How do you hold a helical surface that is greasy in one place and strongly charged in the next? That is the problem posed by bS20, a protein of the bacterial small ribosomal subunit that binds ribosomal RNA. The target site offers small, oily V35, A38, A39 and L51, but beside them stand basic R28, K34 and R54, and acidic D44 and E50.

Target, small ribosomal subunit protein bS20: MAKRIKSGLKRRRQNEVRRNRNRAVRTRVRNAIKVLRAAITSGDAGQVKELLPRTVSVIEGGVRKGVFQRNTASRYKSRLTVQANAVLQPKQS

Our binder is a nanobody, a single antibody domain whose loops CDR1, CDR2 and CDR3 do most of the touching. Residues are numbered sequentially along each chain.

Starting binder, the first template: QVQLVETGGGLVQPGGSLRLSCTASGFTDSIDIMTWYRQAPGKQRELVAVIFSDDGETNYTDSVRGRFTISRDNTKNMVYLQMNSLKPEDTAVYYCNVNASSSWGQGTQVTVSS

Predicted complex (target, then binder):
Amino acid sequence: MAKRIKSGLKRRRQNEVRRNRNRAVRTRVRNAIKVLRAAITSGDAGQVKELLPRTVSVIEGGVRKGVFQRNTASRYKSRLTVQANAVLQPKQS
Amino acid sequence: QVQLVETGGGLVQPGGSLRLSCTASGFTDSIDIMTWYRQAPGKQRELVAVIFSDDGETNYTDSVRGRFTISRDNTKNMVYLQMNSLKPEDTAVYYCNVNASSSWGQGTQVTVSS
């Protein structure tokens, strides 16, 4: 009886904890992408080389945790990789 | 509101050292990434150094690698930039940032001249 009334509260609390963790994962991904883009904009090949694999790993972690769909993550990774490669592998003359 | 205050800039001779400090306040989120940028006259703001909160890993633009050290004090929400072996090309306004925020401080001027 008391447990049935509290089951709804326990469910809400567990949902709130999950939402908070998912928000933190999304924020971490967003921050990593912003810093990588700043390095790309600056044309800093050394920083891009170090930041790109770290950023990709953070995005993939979001997919594993169910925070991002695979298609969304693939689009981010593809766009970032193309932008990064323009800095790392400048056009051959 | 989010506030970033940079201090420690000044005029120094080539080969000299400066230590920049940044105080971050008004953030409601945990701090993931701290950065230093610089902007020389007539140039775009460029990323200089990065430190990650989770593992303390750092990264630097090539022109300052081995001369500059980014660090943080987790207990005081402060980030530092130790600048050694300063060169005239390091002359710029230096800005810190937290979590790649769109909020910026006024920066601190570093001038390296004989």

Nobody has measured binding here; the structures and the effects alike are a prediction model's output. Each mutant is compared with the template, the best design so far.

## Trial 1: I33→P with N59→F

In the binder's CDR1, I33 packs against target N31, A32 and V35. In CDR2, N59 hydrogen-bonds to the backbone of Q47 and packs on E50. Does I33→P plus N59→F compromise predicted binding relative to the template?

Result: Yes, it compromises it badly, by prediction. No reliable placement emerges, so the new contacts can't be read. Proline is smaller than isoleucine and stiffens the backbone, which may hurt CDR1, but the pair doesn't tell us which substitution is to blame. The template stays.

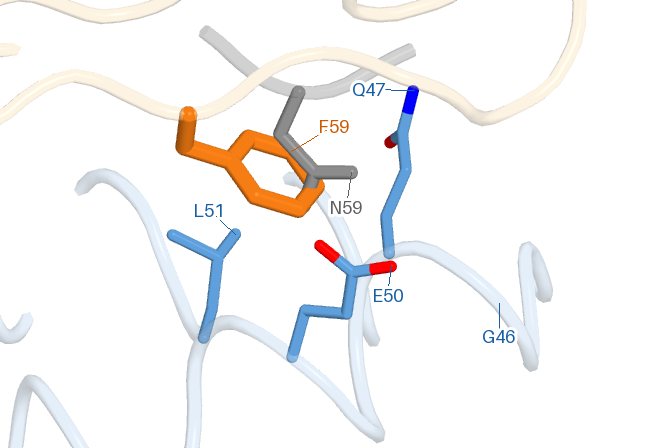
The N59→F substitution near target G46, Q47, E50 and L51, with the old side chain gray, the new one orange and target residues blue. Here and below, any dashes link polar atoms that lie close in one sampled model; a bond that most other predictions lack is treated as absent in the text.

## Trial 2: F52→Y

F52, in CDR2, lies against target L51 and R54. Tyrosine keeps the ring and adds a hydroxyl. Could F52→Y cost the binder some of its predicted grip on the target?

Result: No, the predicted grip stays about as before. Y52 still packs on R54 but no longer on L51, and binder N59 loses its hydrogen bond to the Q47 backbone. Perhaps the retained ring makes up for this; the contacts alone don't settle it. The template is unchanged.

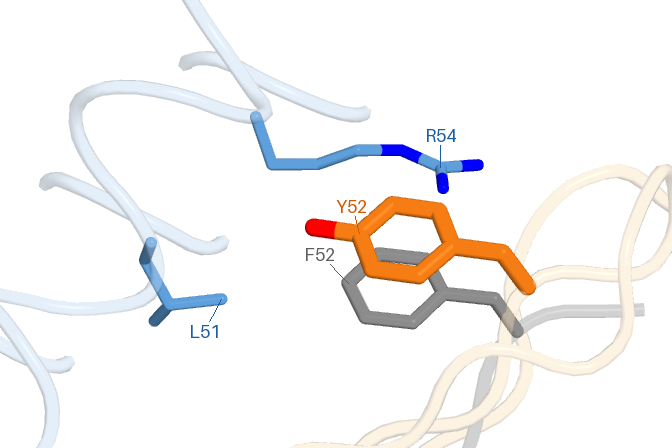
F52→Y beside target L51 and R54.

## Trial 3: D55→I with E57→D

Two CDR2 acids, D55 and E57, each form a salt bridge with target R54. One becomes oily, the other a shorter acid. Should D55→I plus E57→D be avoided?

Result: Yes, predicted binding drops sharply. The model finds no trustworthy pose. Losing a negative charge opposite an arginine is a likely cause, though this mutant can't separate the two substitutions. The template stays.

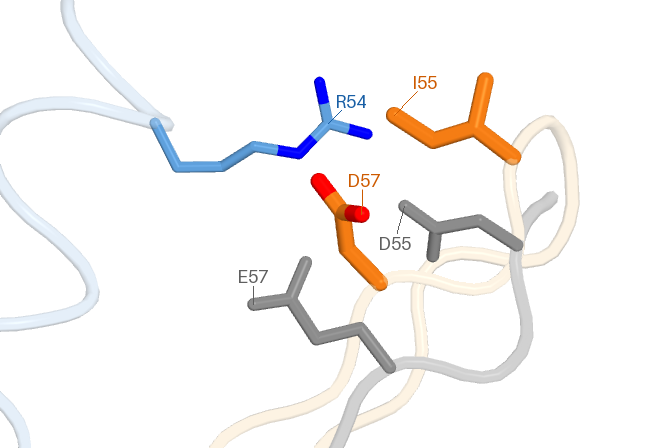
E57→D and D55→I facing target R54.

## Trial 4: D55→I

Now D55→I comes alone, with E57 left in place. The original D55 pairs its negative charge with target R54. In terms of predicted binding, is this mutant an improvement or a regression over the template?

Result: A regression, and a large one in the prediction. Again the pose is too uncertain to read. Isoleucine can't form a salt bridge, so the lost charge pairing probably matters, and here a single substitution suffices to do the damage. The template stays.

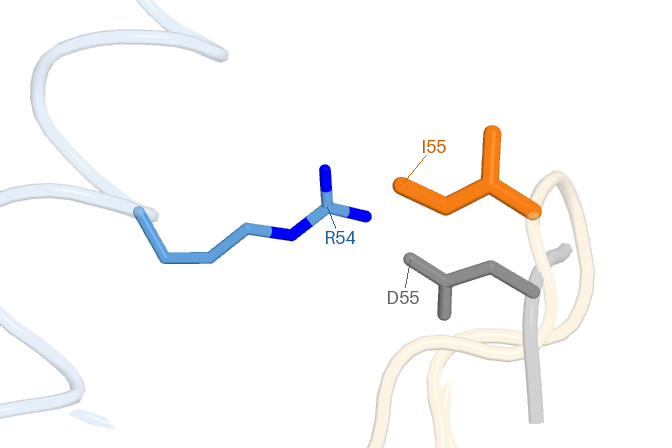
D55→I on its own, facing target R54.

## Trial 5: F52→Y with D55→I

Next, the same D55→I is joined by F52→Y. In the template, F52 packs on target L51 and R54, while D55 bridges to R54. A colleague wants this checked, so help me: is the double mutant predicted to be a better binder than the template?

Result: No, it's predicted to be a poorer binder, by a plain margin. No dependable contacts can be listed. The missing charge at 55 is again the likely culprit, since F52→Y alone was about neutral on this same template, which is kept.

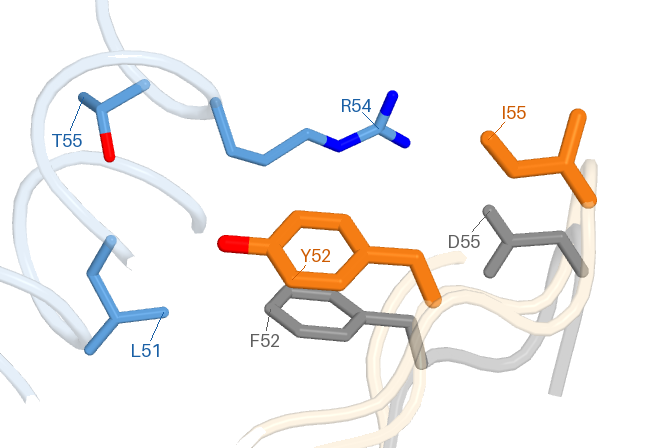
F52→Y and D55→I near target L51, R54 and T55.

## Trial 6: F52→R

What if position 52 carries a positive charge? F52 sits on target L51 and R54, with R28 nearby. Does F52→R compromise predicted binding relative to the template?

Result: Yes, severely, according to the model, which offers no secure pose. The likely reason is electrostatic: arginine brings positive charge to a patch where the target is already positive. The template stays.

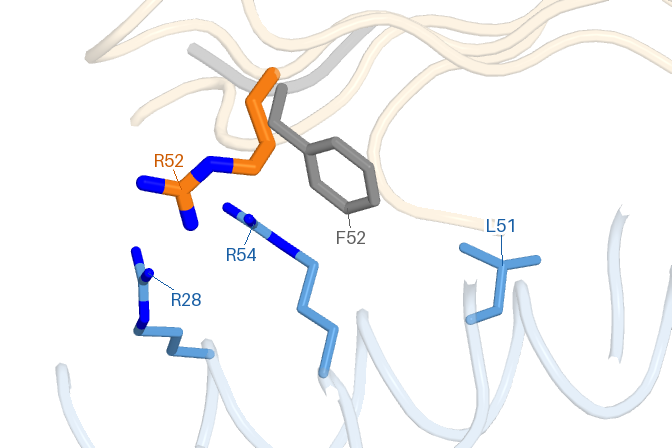
F52→R laid onto the earlier design's pose, near target R28, L51 and R54.

## Trial 7: T35→Y with D55→E

T35, in CDR1, packs on target V35, and D55 bridges to target R54. One substitution adds bulk; the other keeps the charge but lengthens the side chain. Could T35→Y plus D55→E cost the binder some of its predicted grip?

Result: Yes, the predicted grip loosens greatly, and no pose can be trusted. Tyrosine may be too large for the spot that threonine fills, but the longer acid could equally be at fault. The template stays.

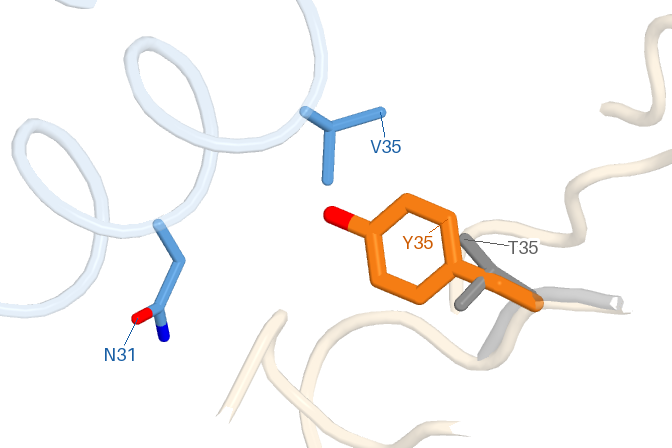
T35→Y laid onto the earlier design's pose, near target N31 and V35.

## Trial 8: F52→Q with D54→L

F52 packs on target L51 and R54; its neighbor D54 forms salt bridges with target R28 and R54. The mutant swaps an aromatic for a polar chain and an acid for an oily one. Should F52→Q plus D54→L be avoided?

Result: Yes, predicted binding drops, plainly though not drastically. The interface can't be resolved with confidence. The pair removes both a ring and a negative charge, and either loss might explain the drop. The template stays.

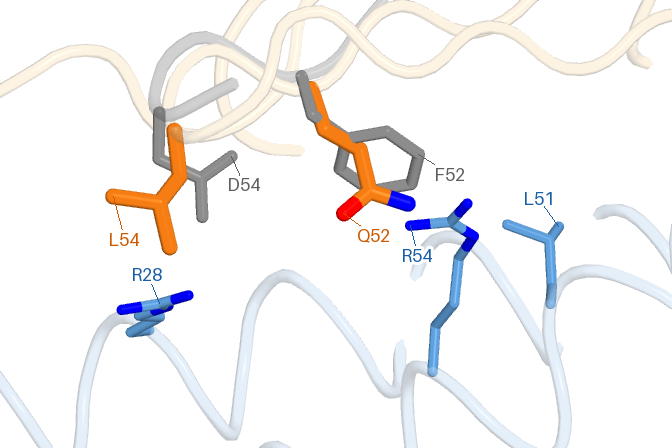
F52→Q and D54→L near target R28, L51 and R54.

## Trial 9: S30→Q with N59→F

S30, in CDR1, makes no steady contact with the target. N59 hydrogen-bonds to the Q47 backbone and packs on E50. In terms of predicted binding, is S30→Q plus N59→F an improvement or a regression over the template?

Result: An improvement, and a large one by prediction. Q30 now hydrogen-bonds to the backbone of target A24 and packs on A24 and T27. F59 spreads over E50, L51 and R54. In CDR3, N99 gains a backbone hydrogen bond to K34, and A100 packs on V35. Extra contact surface is the likely reason, with the credit still shared. Both substitutions carry forward into the new template.

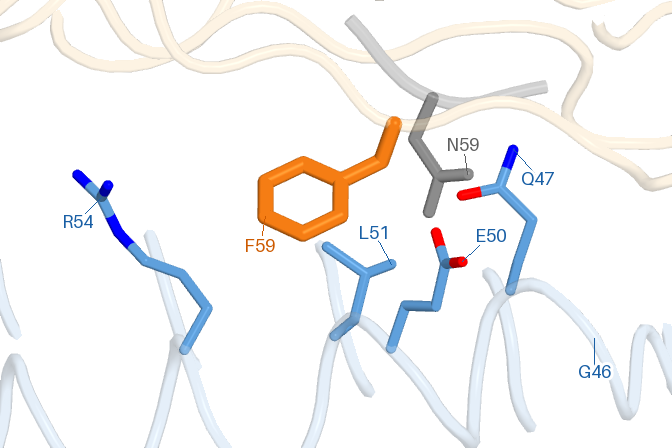
N59→F near target G46, Q47, E50, L51 and R54.

## Trial 10: D55→Y with A100→E

On the new template, D55 still bridges to target R54, and A100 packs on target K34 and V35. Could glutamate at 100 pair with that lysine? Please help me check: is D55→Y plus A100→E predicted to be a better binder than the template?

Result: No, it's predicted to be a much poorer one, without a clear pose. Whatever E100 might offer K34, tyrosine at 55 has no negative charge for R54, a plausible cause. The effect of A100→E is not isolated. The template stays.

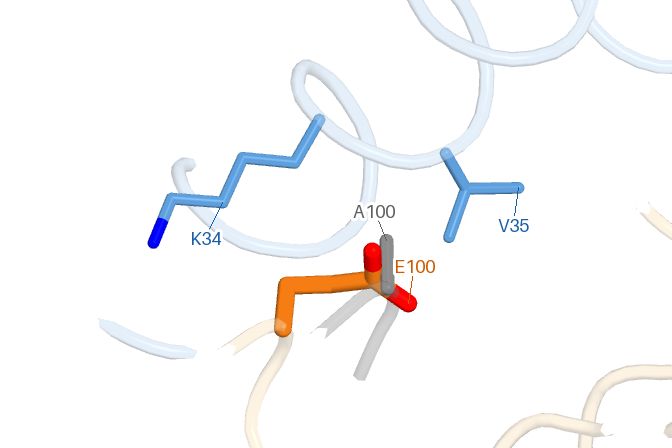
A100→E near target K34 and V35.

## Trial 11: I33→V

This is about as gentle as a substitution gets: one carbon fewer on I33, which packs on target N31, A32 and V35. Does I33→V compromise predicted binding relative to the template?

Result: Yes, and heavily, in the model's view. No confident contacts are available. Valine is just as oily but smaller, so the likely loss is of packing surface; why so small a change should cost so much is not explained. The template stays.

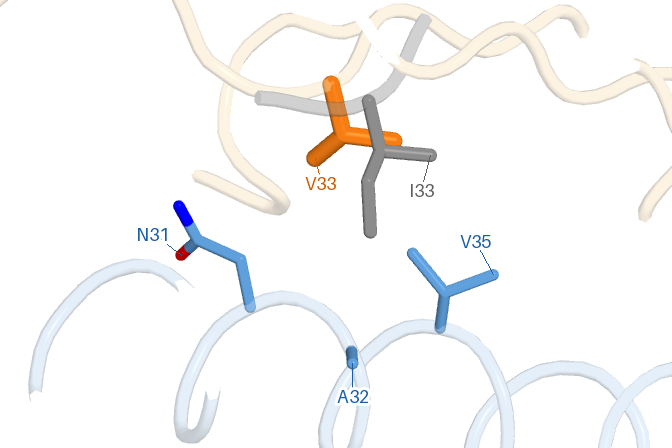
I33→V near target N31, A32 and V35.

## Trial 12: F52→Y

We return to a familiar substitution on a different background, now with Q30 and F59 in place. F52 packs on target L51 and R54. Could F52→Y cost the binder some of its predicted grip?

Result: No, the predicted grip tightens, by a plain margin. Y52 packs on R54 and gives up L51. Elsewhere, binder L47 gains packing on A38 and a backbone hydrogen bond to S42, and T61 packs on D44. A polar hydroxyl may suit the charged surroundings, but the same substitution was neutral earlier, so context evidently matters. Y52 joins the template.

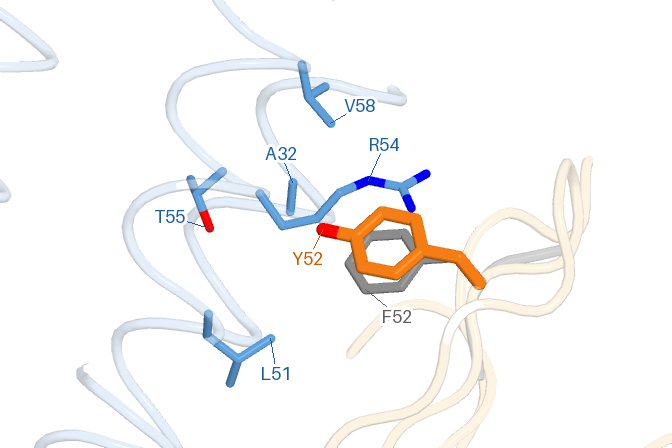
F52→Y near target A32, L51, R54, T55 and V58.

## Trial 13: T35→A with Y52→F

Here Y52→F undoes the last change, while T35→A trims the residue that packs on target V35. Y52 itself packs on R54. Should this pair be avoided?

Result: Yes, predicted binding drops, plainly. A35 makes no steady contact; F52 regains L51 alongside R54. Binder L47 loses A38, and T61 and D62 lose their packing on D44. Alanine's smaller size may contribute, but reversing Y52 could account for much of the drop. The template stays.

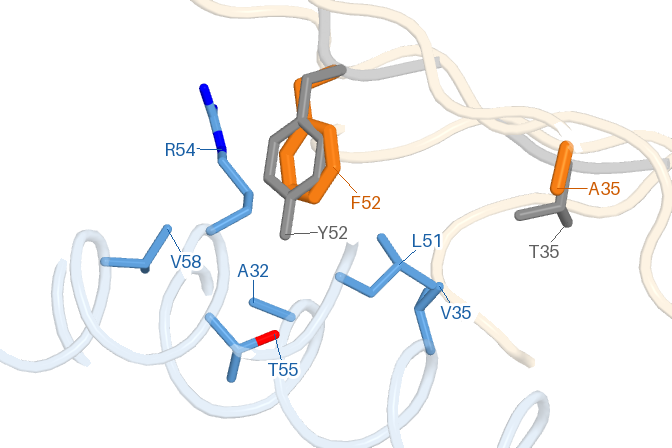
Y52→F and T35→A near target A32, V35, L51, R54, T55 and V58.

## Trial 14: D55→E

Same charge, one carbon longer: D55, which bridges to target R54, becomes glutamate, this time alone. In terms of predicted binding, is the mutant an improvement or a regression over the template?

Result: A regression, and a large one by prediction, with no pose to rely on. Since the charge is unchanged, the added length is the likely problem: the site seems to need a short acid here. The template stays.

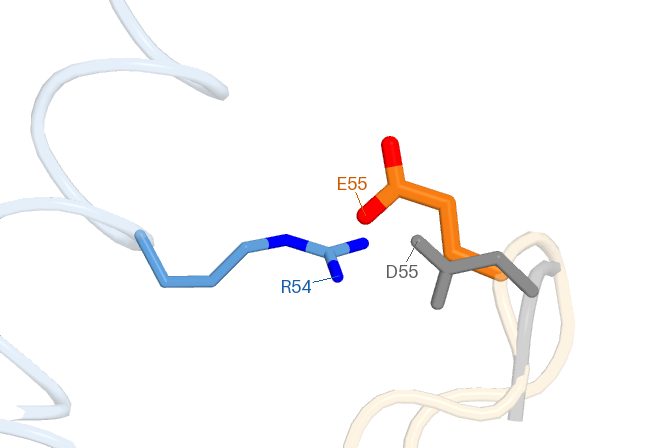
D55→E laid onto the earlier design's pose, facing target R54.

## Trial 15: F59→W

F59 covers target E50, L51 and R54. Would a still larger aromatic cover more? Help me with this check: is the F59→W mutant predicted to be a better binder than the template?

Result: No, it's predicted to be a far poorer binder, and its contacts can't be placed with confidence. Tryptophan stays aromatic, so its extra bulk is the natural suspect. The template stays.

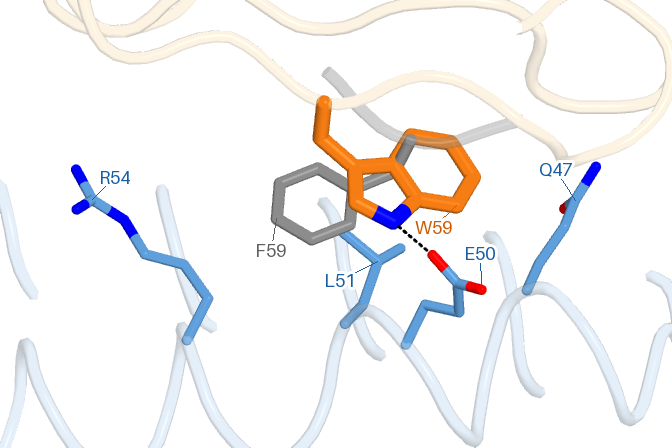
F59→W near target Q47, E50, L51 and R54.

## Trial 16: Y52→W with F59→R

Y52 packs on target R54; F59 packs on E50, L51 and R54. Arginine at 59 could in principle attract acidic E50. Does Y52→W plus F59→R compromise predicted binding relative to the template?

Result: Yes, by a wide predicted margin. W52 keeps R54, but R59 makes only slight contact with E50. L47 loses A38 and its backbone hydrogen bond to S42, and V50 lets go of V35. The lost aromatic surface at 59 probably hurts, though the substitutions came together. The template stays.

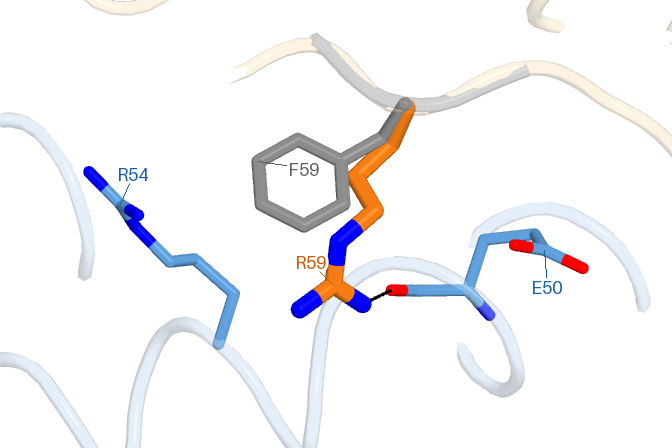
F59→R near target E50 and R54, with the old binder laid onto the new pose.

## Trial 17: I33→R

I33 nestles against target N31, A32 and V35, with K34 close by. Could I33→R cost the binder some of its predicted grip?

Result: Yes, the predicted grip loosens greatly, and no firm pose appears. A long, charged chain is a poor match for the oily surface that isoleucine covers, and K34 would likely repel it. The template stays.

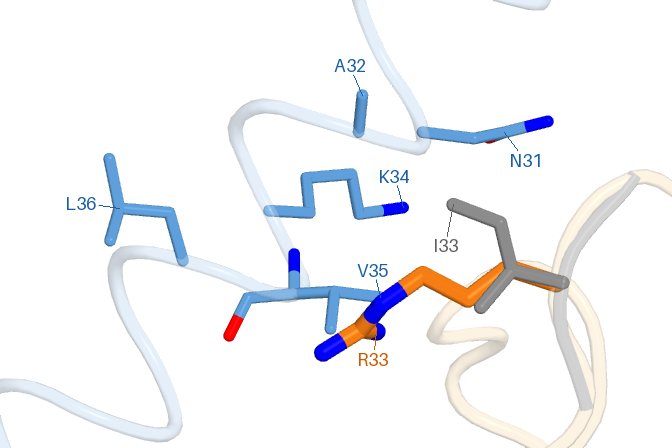
I33→R laid onto the earlier design's pose, near target N31, A32, K34, V35 and L36.

## Trial 18: I33→F with Y52→D

I33 packs on target N31, A32 and V35, and Y52 on R54. The mutant offers a bigger oily group and a new acid. Should I33→F plus Y52→D be avoided?

Result: Yes, predicted binding drops, plainly. The binder settles in a different pose: F33 packs on target K34 and R37, and D52 forms salt bridges with R30 and K34. New charge pairs evidently don't make up for the original fit, though neither substitution can be blamed alone. The template stays.

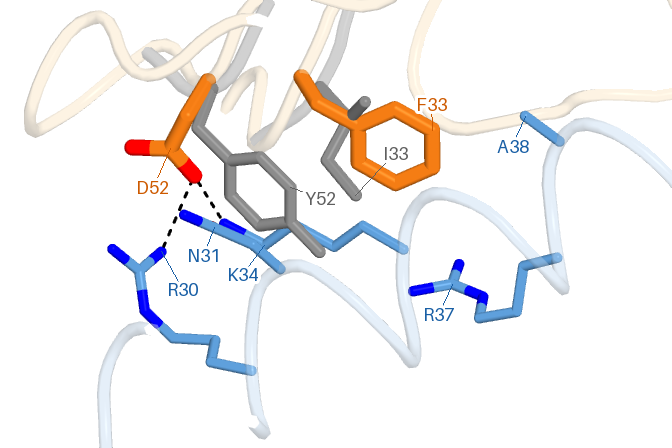
Y52→D and I33→F near target R30, N31, K34, R37 and A38, with the old binder laid onto the new pose.

## Trial 19: F59→N

Finally, position 59 goes back to its original asparagine, with Q30 and Y52 kept. F59 packs on target E50, L51 and R54. In terms of predicted binding, is this mutant an improvement or a regression over the template?

Result: A regression, and a large one in the prediction. N59 touches E50 and L51 but not R54. Q30 loses its contacts with A24, and L47 loses A38. Asparagine's smaller, polar side chain likely covers less of the surface. The template stands, and is the best design overall: the starting binder plus S30→Q, N59→F and F52→Y.

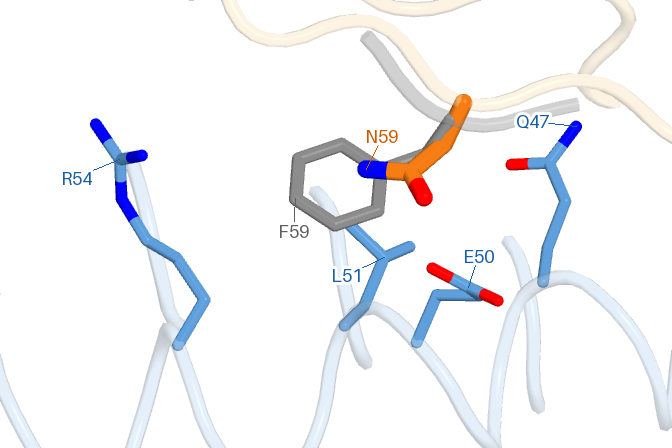
F59→N near target Q47, E50, L51 and R54.

Final binder, predicted to be far better than the start: QVQLVETGGGLVQPGGSLRLSCTASGFTDQIDIMTWYRQAPGKQRELVAVIYSDDGETFYTDSVRGRFTISRDNTKNMVYLQMNSLKPEDTAVYYCNVNASSSWGQGTQVTVSS

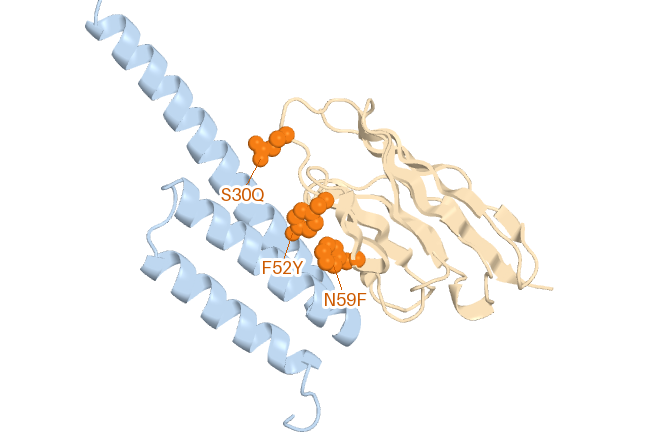
The whole final complex, target pale blue and binder pale orange, with the changed side chains as orange spheres.

## What this target wants from a binder

The predictions favor an oily anchor at binder position 33, facing target N31, A32 and V35. Isoleucine is best so far; valine and arginine each fail alone, while proline and phenylalanine were tried only in losing pairs.

At 55 they favor aspartate opposite R54. Isoleucine loses the charge and glutamate changes the length, and each is costly alone. D54 and E57 also bridge to R54 in the final model, but were altered only alongside other residues, so their separate worth is open.

At 59 they favor phenylalanine: asparagine and tryptophan both fare far worse in its place. At 52 they favor an uncharged aromatic, with tyrosine ahead of phenylalanine only in the improved background; arginine there is to be avoided. Q30 adds contacts with A24 and T27, but its own contribution was never isolated. T35 and A100 are best left alone for now, on weaker evidence, since their substitutions also came in pairs.

So the predictions favor snug oily and aromatic packing, with short acids facing R54, and caution about added positive charge or bulk.